Interviewer: The target is the flagellar basal body rod protein FlgB from Betaproteobacteria: MEATESVTLQLVSKALDAASLRQQAIAANIANVSTAGYRPVRVSFEDQLQAARSQLNTGGKLDASALSGLQPRLVETGETVAGDSTANLDMQTAELARNAIQYQALLKGLSHHFAMMGTIINEGKR

The starting nanobody, numbered sequentially along its chain, is: DVQLQESGGGLVQAGGSLRLSCAASGSISRFYLIGWWRQAPGKEREFVARILDGGTITLADSVKGRFTISIDSAENTLALQMNRLKPEDTAVYYCFALYRGNYWGQGTQVTVSS

Modelled complex:
């Protein structure tokens, strides 16, 4: 139980770091929306996070090896900045909202997981 | 917090070369992004070059083929090698790092005379 709880807390910490980095990446993209030569960046964490969430939803346990592979980092988007600064700003704002929704979904999934464990414990205690 | 200190600026003739350095507190390998921006008098700050933590290098079109960006792991410094300098490269050059926050250096003046 303590090892499982420690892994879950580390995962939440890494997800919060990724959200913080993504917000900073979005801020950098917005600040450079009209900067010649600038190419937007994004955080490469989402696929790893979704894989980790799938393991939790199936009742699987994350271990130290899986956590060592979860590392937020910046990559280029592969798209060039369009000349329309308003459209580029709208795109970055949508990414921010999606990031917040993804975090809320992760936290609700973890809360549901802990609520399920709490129900089992309470039934065992009677 | 991260502290950044630029050096290597100065006066140079058009066509000449200059090498800027940026010393960082703590290991540069911890940064998600480190790079150079510049600001000419009366103009907006503009992007010059950056390195992402995965090693991806991006240079502005205006400096491609003339500038090279690199990390010296032994010295723990970011470098900008500027060749074939033009008067329009005259600016204050700022080192920038993204870690757990956005951090700027104080800037170093580069002046290119004709």

Designer: Every structure and outcome here comes from a computer prediction, with nothing measured in a lab.

Interviewer: What does Tyr99Asn do in the binder's CDR3?

Designer: Tyr99 only grazes target Gln24, and predicted affinity is essentially unchanged. Asn99 finds no lasting partner, so there was probably little to lose. The starting design remains the reference, the best so far, on which each mutant is built.

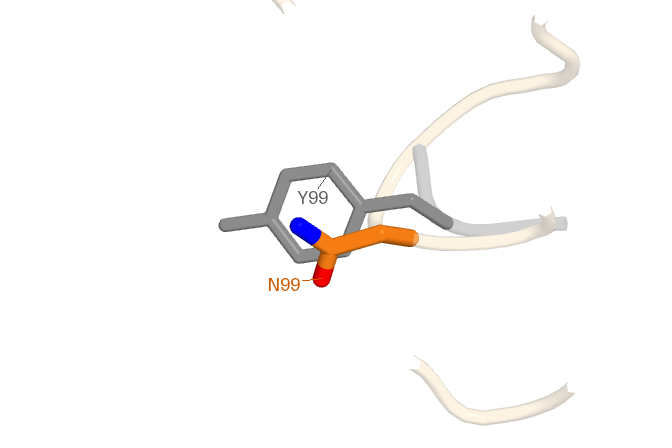
Tyr99Asn, with the old side chain gray and the new orange; target residues, blue in other close-ups, are too distant to appear. Here and below, any dashes link polar atoms that lie close in one sampled model; the text counts only contacts that most of the models share.

Interviewer: How about Leu52Tyr with Asp53Gly, in CDR2?

Designer: Leu52 rests against target Val41, Leu74 and Val75, and Asp53 against target Arg73. The pair brings a large predicted loss, and the binder cannot be placed reliably. Tyrosine may crowd that hydrophobic patch, or glycine may loosen the loop.

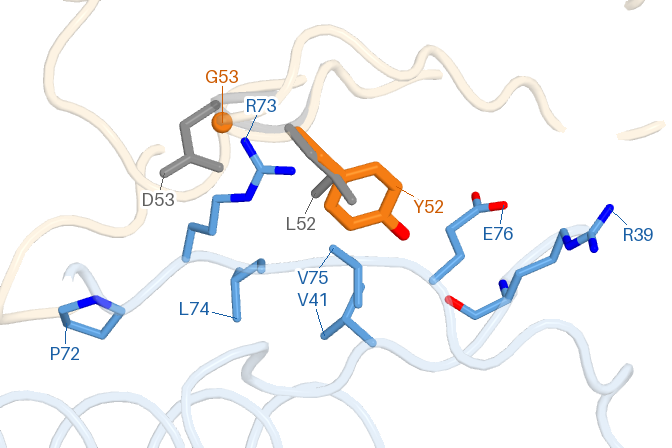
Leu52Tyr and Asp53Gly laid onto the reference pose, near target Val41, Arg73, Leu74 and Val75.

Interviewer: And Leu33Asn with Asp53Arg?

Designer: Leu33, in CDR1, touches target Leu74, while Asp53 meets target Arg73. This mutant is predicted to bind far more weakly, with no dependable pose. Losing a hydrophobic contact or bringing two arginines together could each be responsible.

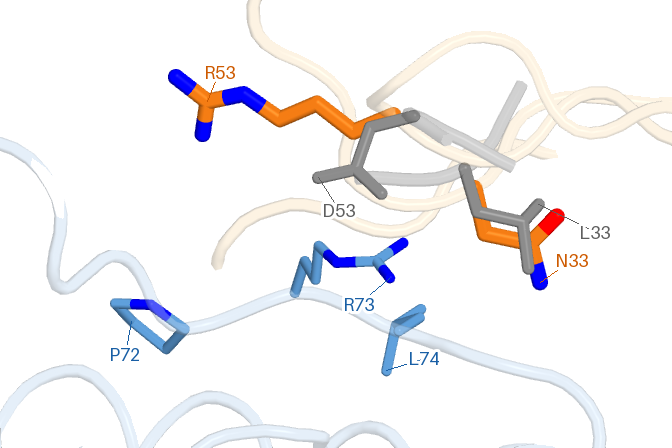
Leu33Asn and Asp53Arg beside target Pro72, Arg73 and Leu74.

Interviewer: What if Asp53Asn accompanies Tyr99Asn?

Designer: The old residues lie against target Arg73 and at the edge of target Gln24, respectively. Predicted affinity increases, and both changes enter the reference. Asn53 keeps the Arg73 contact, adds a hydrogen bond to it through its own backbone, and bonds to the target backbone at Pro72 and Leu74. Unlike aspartate, asparagine can donate hydrogen bonds from its side chain. Since Tyr99Asn alone is neutral, that probably explains the gain.

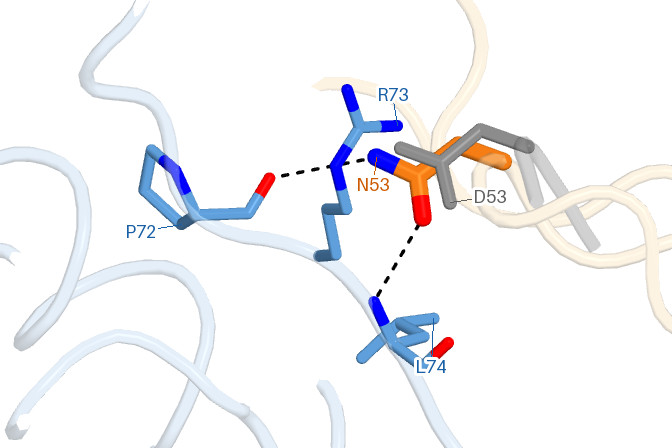
Asp53Asn with target Pro72, Arg73 and Leu74.

Interviewer: What happens with Leu98Ile in CDR3?

Designer: Leu98 sits against Leu21 and Gln24 on the target helix. The change is computed to be favorable and is carried forward. Ile98 retains only the Gln24 contact, so the contacts don't explain the gain.

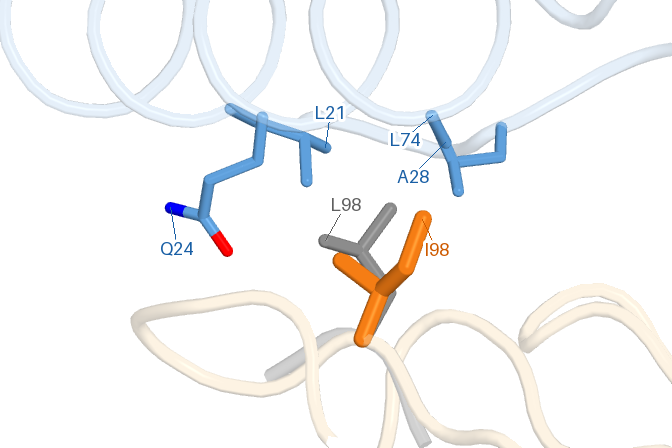
Leu98Ile among target Leu21, Gln24, Ala28 and Leu74.

Interviewer: And Tyr32Phe in CDR1?

Designer: Tyr32 lies against target Leu21 and Leu74. The prediction is about level, so tyrosine stays. Phe32 touches the same leucines, although contacts shift elsewhere, mainly in CDR3. The ring seems to matter more than its hydroxyl.

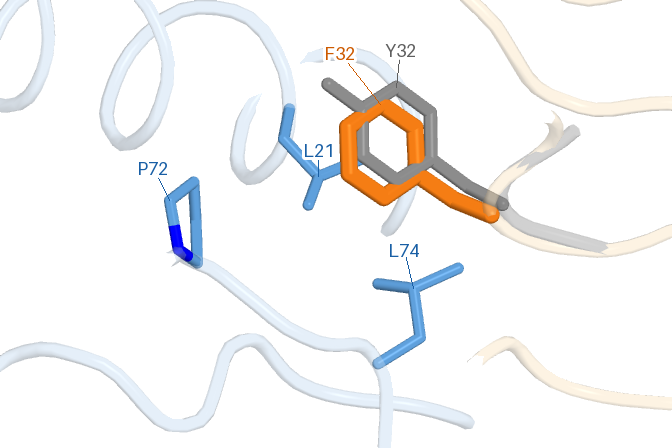
Tyr32Phe near target Leu21, Pro72 and Leu74.

Interviewer: How does Asn102Lys fare?

Designer: Asn102, in CDR3, hydrogen-bonds to the backbone of target Gln24. Predicted affinity decreases sharply, and no trustworthy pose emerges. A long, positively charged side chain may fit poorly against this helix.

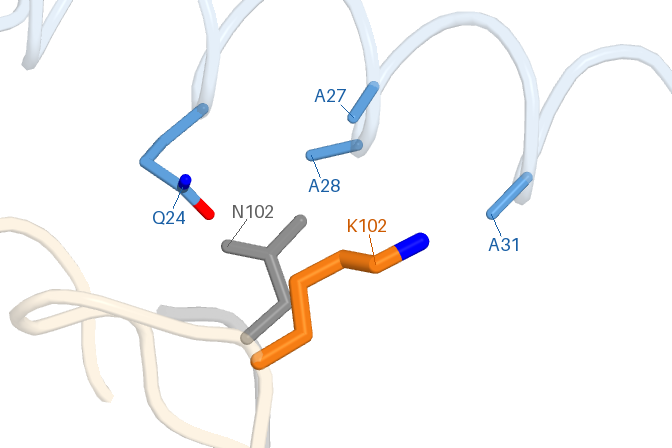
Asn102Lys alongside target Gln24, Ala27, Ala28 and Ala31.

Interviewer: What about Thr58Gly with Asn102Arg?

Designer: Thr58, in CDR2, touches and hydrogen-bonds to target Glu76, while Asn102 bonds to target Gln24. The mutant comes out far behind in the prediction, and its placement is uncertain. Arginine may share lysine's problem, though removing the threonine could also contribute.

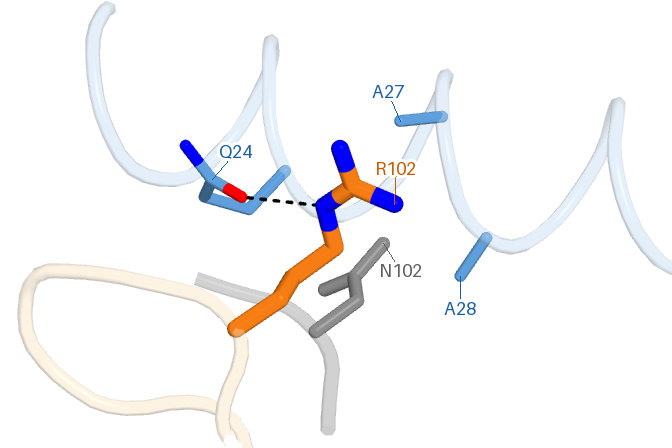
Asn102Arg with target Gln24, Ala27 and Ala28.

Interviewer: And Ile98Ala with Asn99Thr?

Designer: Ile98 leans on target Gln24, which Asn99 only brushes. Together the changes are computed to be strongly unfavorable. Ala98 has no steady contact, and binder Leu33 parts from target Leu74. The backbone of Thr99 bonds to Gln24, while that of binder Arg100 stops doing so. Bulk at position 98 may support the loops, but neither change is isolated.

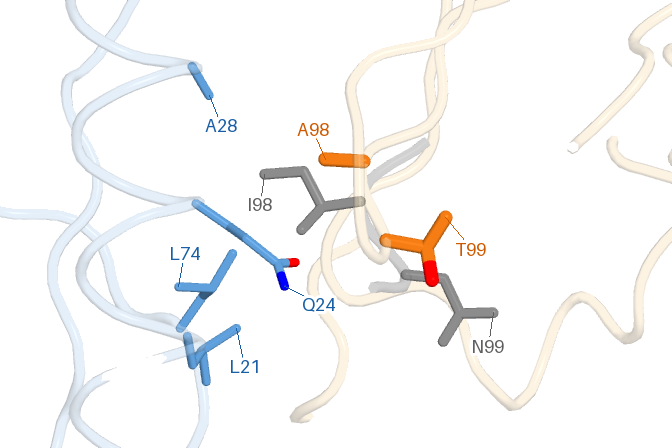
Ile98Ala and Asn99Thr near target Leu21, Gln24, Ala28 and Leu74.

Interviewer: What does Gly55Asp do in CDR2?

Designer: Gly55 has no regular contact with the target. The change gives a predicted gain and joins the reference. Asp55 forms a salt bridge with target Arg73. Elsewhere, binder Arg45 gains a backbone hydrogen bond to target Ala36, and target Gln24 trades contacts with binder Ile98 and Arg100 for further bonds to binder Asn102. The gain could reflect charge pairing, these shifts, or a stiffer loop without glycine.

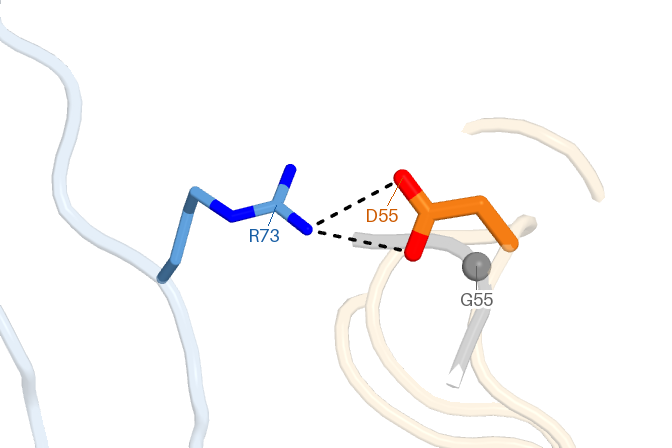
Gly55Asp beside target Arg73.

Interviewer: How about Phe96Tyr in CDR3?

Designer: Phe96 rests on target Ala28. Predicted affinity holds steady, and the reference stands. Tyr96 only skims Ala28, suggesting that this contact contributes little.

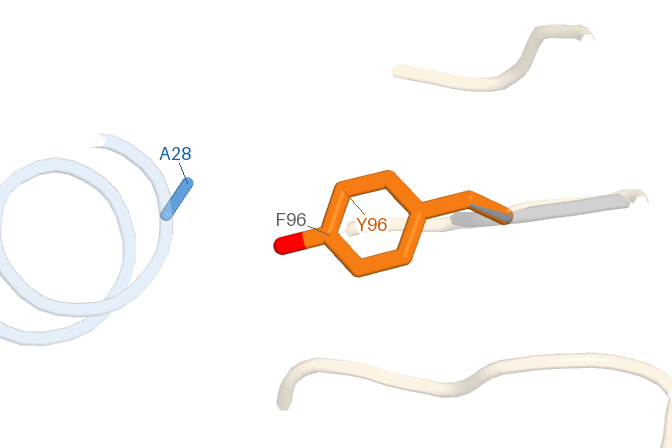
Phe96Tyr next to target Ala28.

Interviewer: And Asn102Val?

Designer: Asn102 now hydrogen-bonds to target Gln24 through both backbone and side chain. The mutant roughly ties in the prediction and is not kept. Val102 instead settles against target Ala27 and Ala28, so compact hydrophobic packing may make up for the lost bonds.

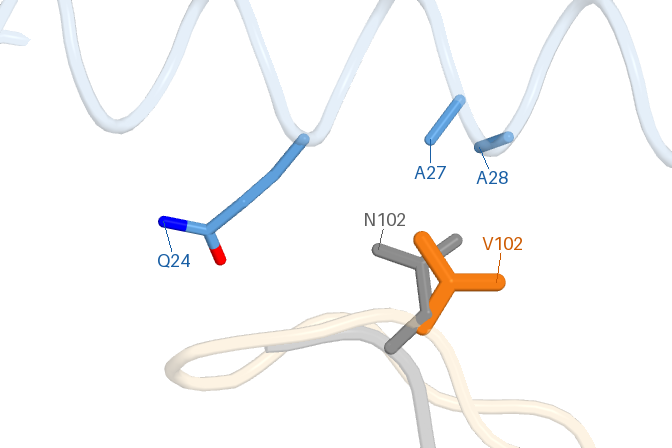
Asn102Val with target Gln24, Ala27 and Ala28.

Interviewer: What comes of Thr58Ser?

Designer: Thr58 hydrogen-bonds to target Glu76. The change is computed to be neutral, so threonine remains. Serine preserves the bond, suggesting that the methyl group is dispensable.

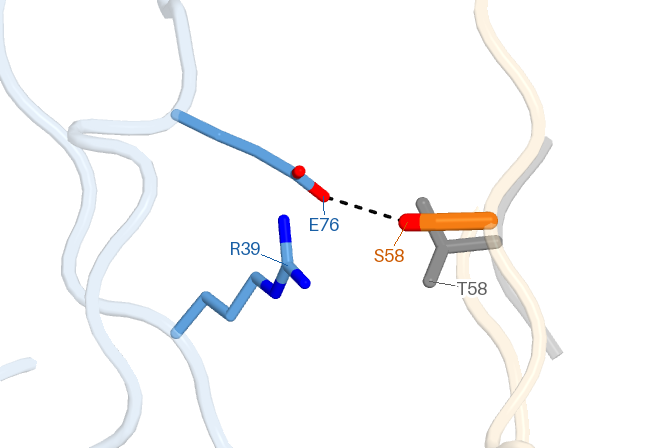
Thr58Ser near target Arg39 and Glu76.

Interviewer: What about Asp55Ala?

Designer: Asp55 pairs with target Arg73. Predicted affinity hardly moves, and aspartate stays. Ala55 has no stable contact, so the salt bridge appears unnecessary. The earlier gain may owe more to replacing glycine, or new packing of binder Arg50 and Thr58 against target Glu76 may compensate here.

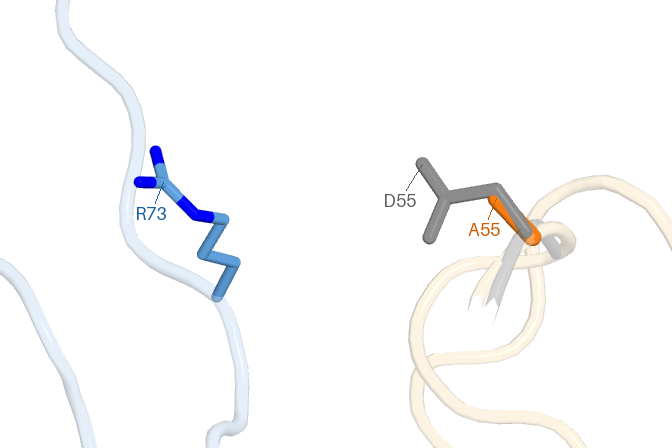
Asp55Ala beside target Arg73.

Interviewer: And Leu33Ile with Asp55Ser?

Designer: Leu33 touches target Leu74, and Asp55 bridges to target Arg73. This mutant is predicted to bind more weakly. Ile33 reaches target Val41 as well as Leu74, Ser55 scarcely meets Arg73, and binder Leu52 loses its contact with Leu74. Because alanine is tolerated at 55, isoleucine disturbing the shared packing is plausible, though unproven.

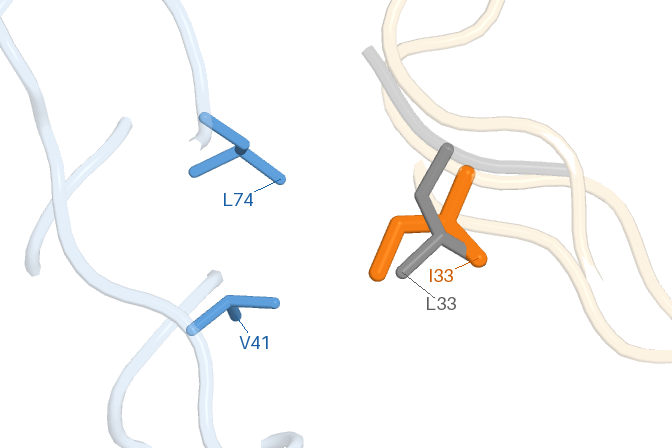
Leu33Ile with target Val41 and Leu74.

Interviewer: How do Gly101Ile and Asn102Thr fare together?

Designer: In CDR3, Gly101 lightly touches target Gln24, and Asn102 hydrogen-bonds to it. The result is a large predicted loss. Ile101 finds no consistent partner, and Thr102 merely grazes target Ala27 and Ala28. Similarly shaped valine is tolerated at 102, so the loop may need glycine at 101, but the two effects aren't separated.

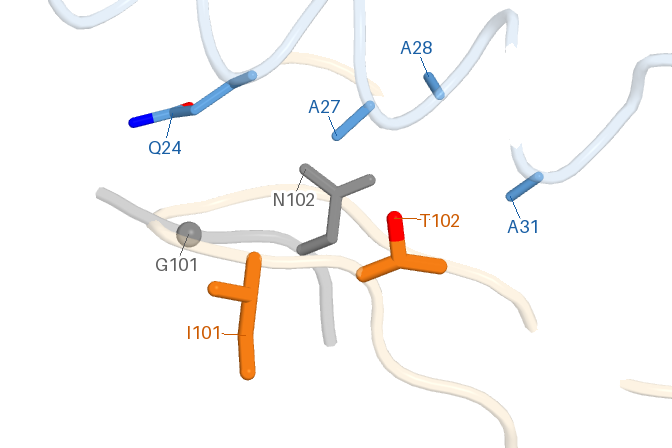
Gly101Ile and Asn102Thr near target Gln24, Ala27, Ala28 and Ala31.

Interviewer: What does Phe96Ser do?

Designer: It removes the binder ring that rests on target Ala28, and predicted affinity stays about the same. Ser96 makes no persistent contact, again suggesting a minor role for this position. The reference keeps phenylalanine.

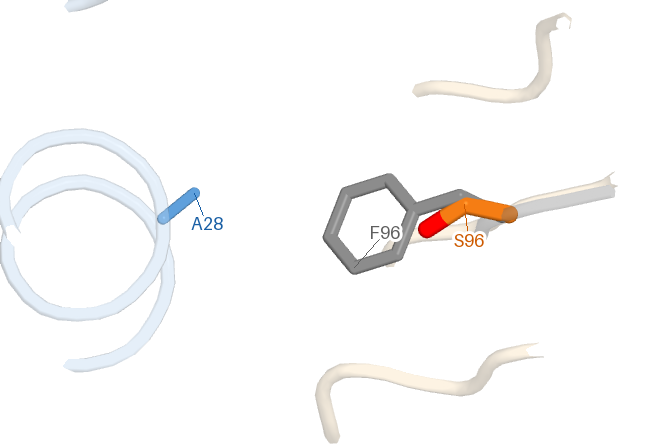
Phe96Ser next to target Ala28.

Interviewer: Which design is best overall?

Designer: The one carrying Asp53Asn, Gly55Asp, Leu98Ile and Tyr99Asn. It is predicted to bind far more tightly than the start, with moderate confidence in the modelled interface. Its sequence is: DVQLQESGGGLVQAGGSLRLSCAASGSISRFYLIGWWRQAPGKEREFVARILNGDTITLADSVKGRFTISIDSAENTLALQMNRLKPEDTAVYYCFAINRGNYWGQGTQVTVSS

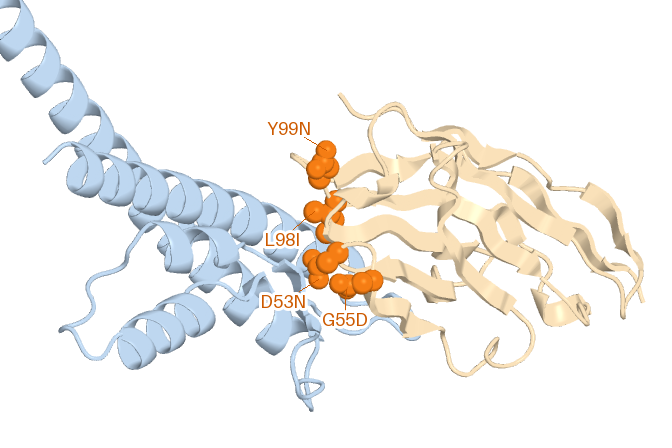
The final complex, with the target pale blue, the binder pale orange and the changed side chains as orange spheres.

Interviewer: So what does this target want from a binder?

Designer: The predictions favor hydrophobic cover for target Leu21, Val41, Leu74 and Val75, supplied by an aromatic ring at binder position 32 and leucines at 33 and 52. Along the target strand, they favor asparagine at 53 for backbone hydrogen bonds, and aspartate or alanine over glycine at 55. Either threonine or serine at 58 offers a hydroxyl to target Glu76.

The modelled interface also includes binder residues that are never varied. Trp37, Arg45 and Phe47 meet the target between Asn32 and Tyr38, and binder Arg50 forms a salt bridge with target Glu76.

Against the target helix, the predictions favor isoleucine at binder position 98 and a compact asparagine or valine at 102, while 96 is permissive. They argue against lysine at 102. Less certainly, because these changes come in pairs, they also disfavor arginine at 53 or 102, glycine at 53 or 58, alanine at 98, and replacing the binder's Leu33, Leu52 or Gly101.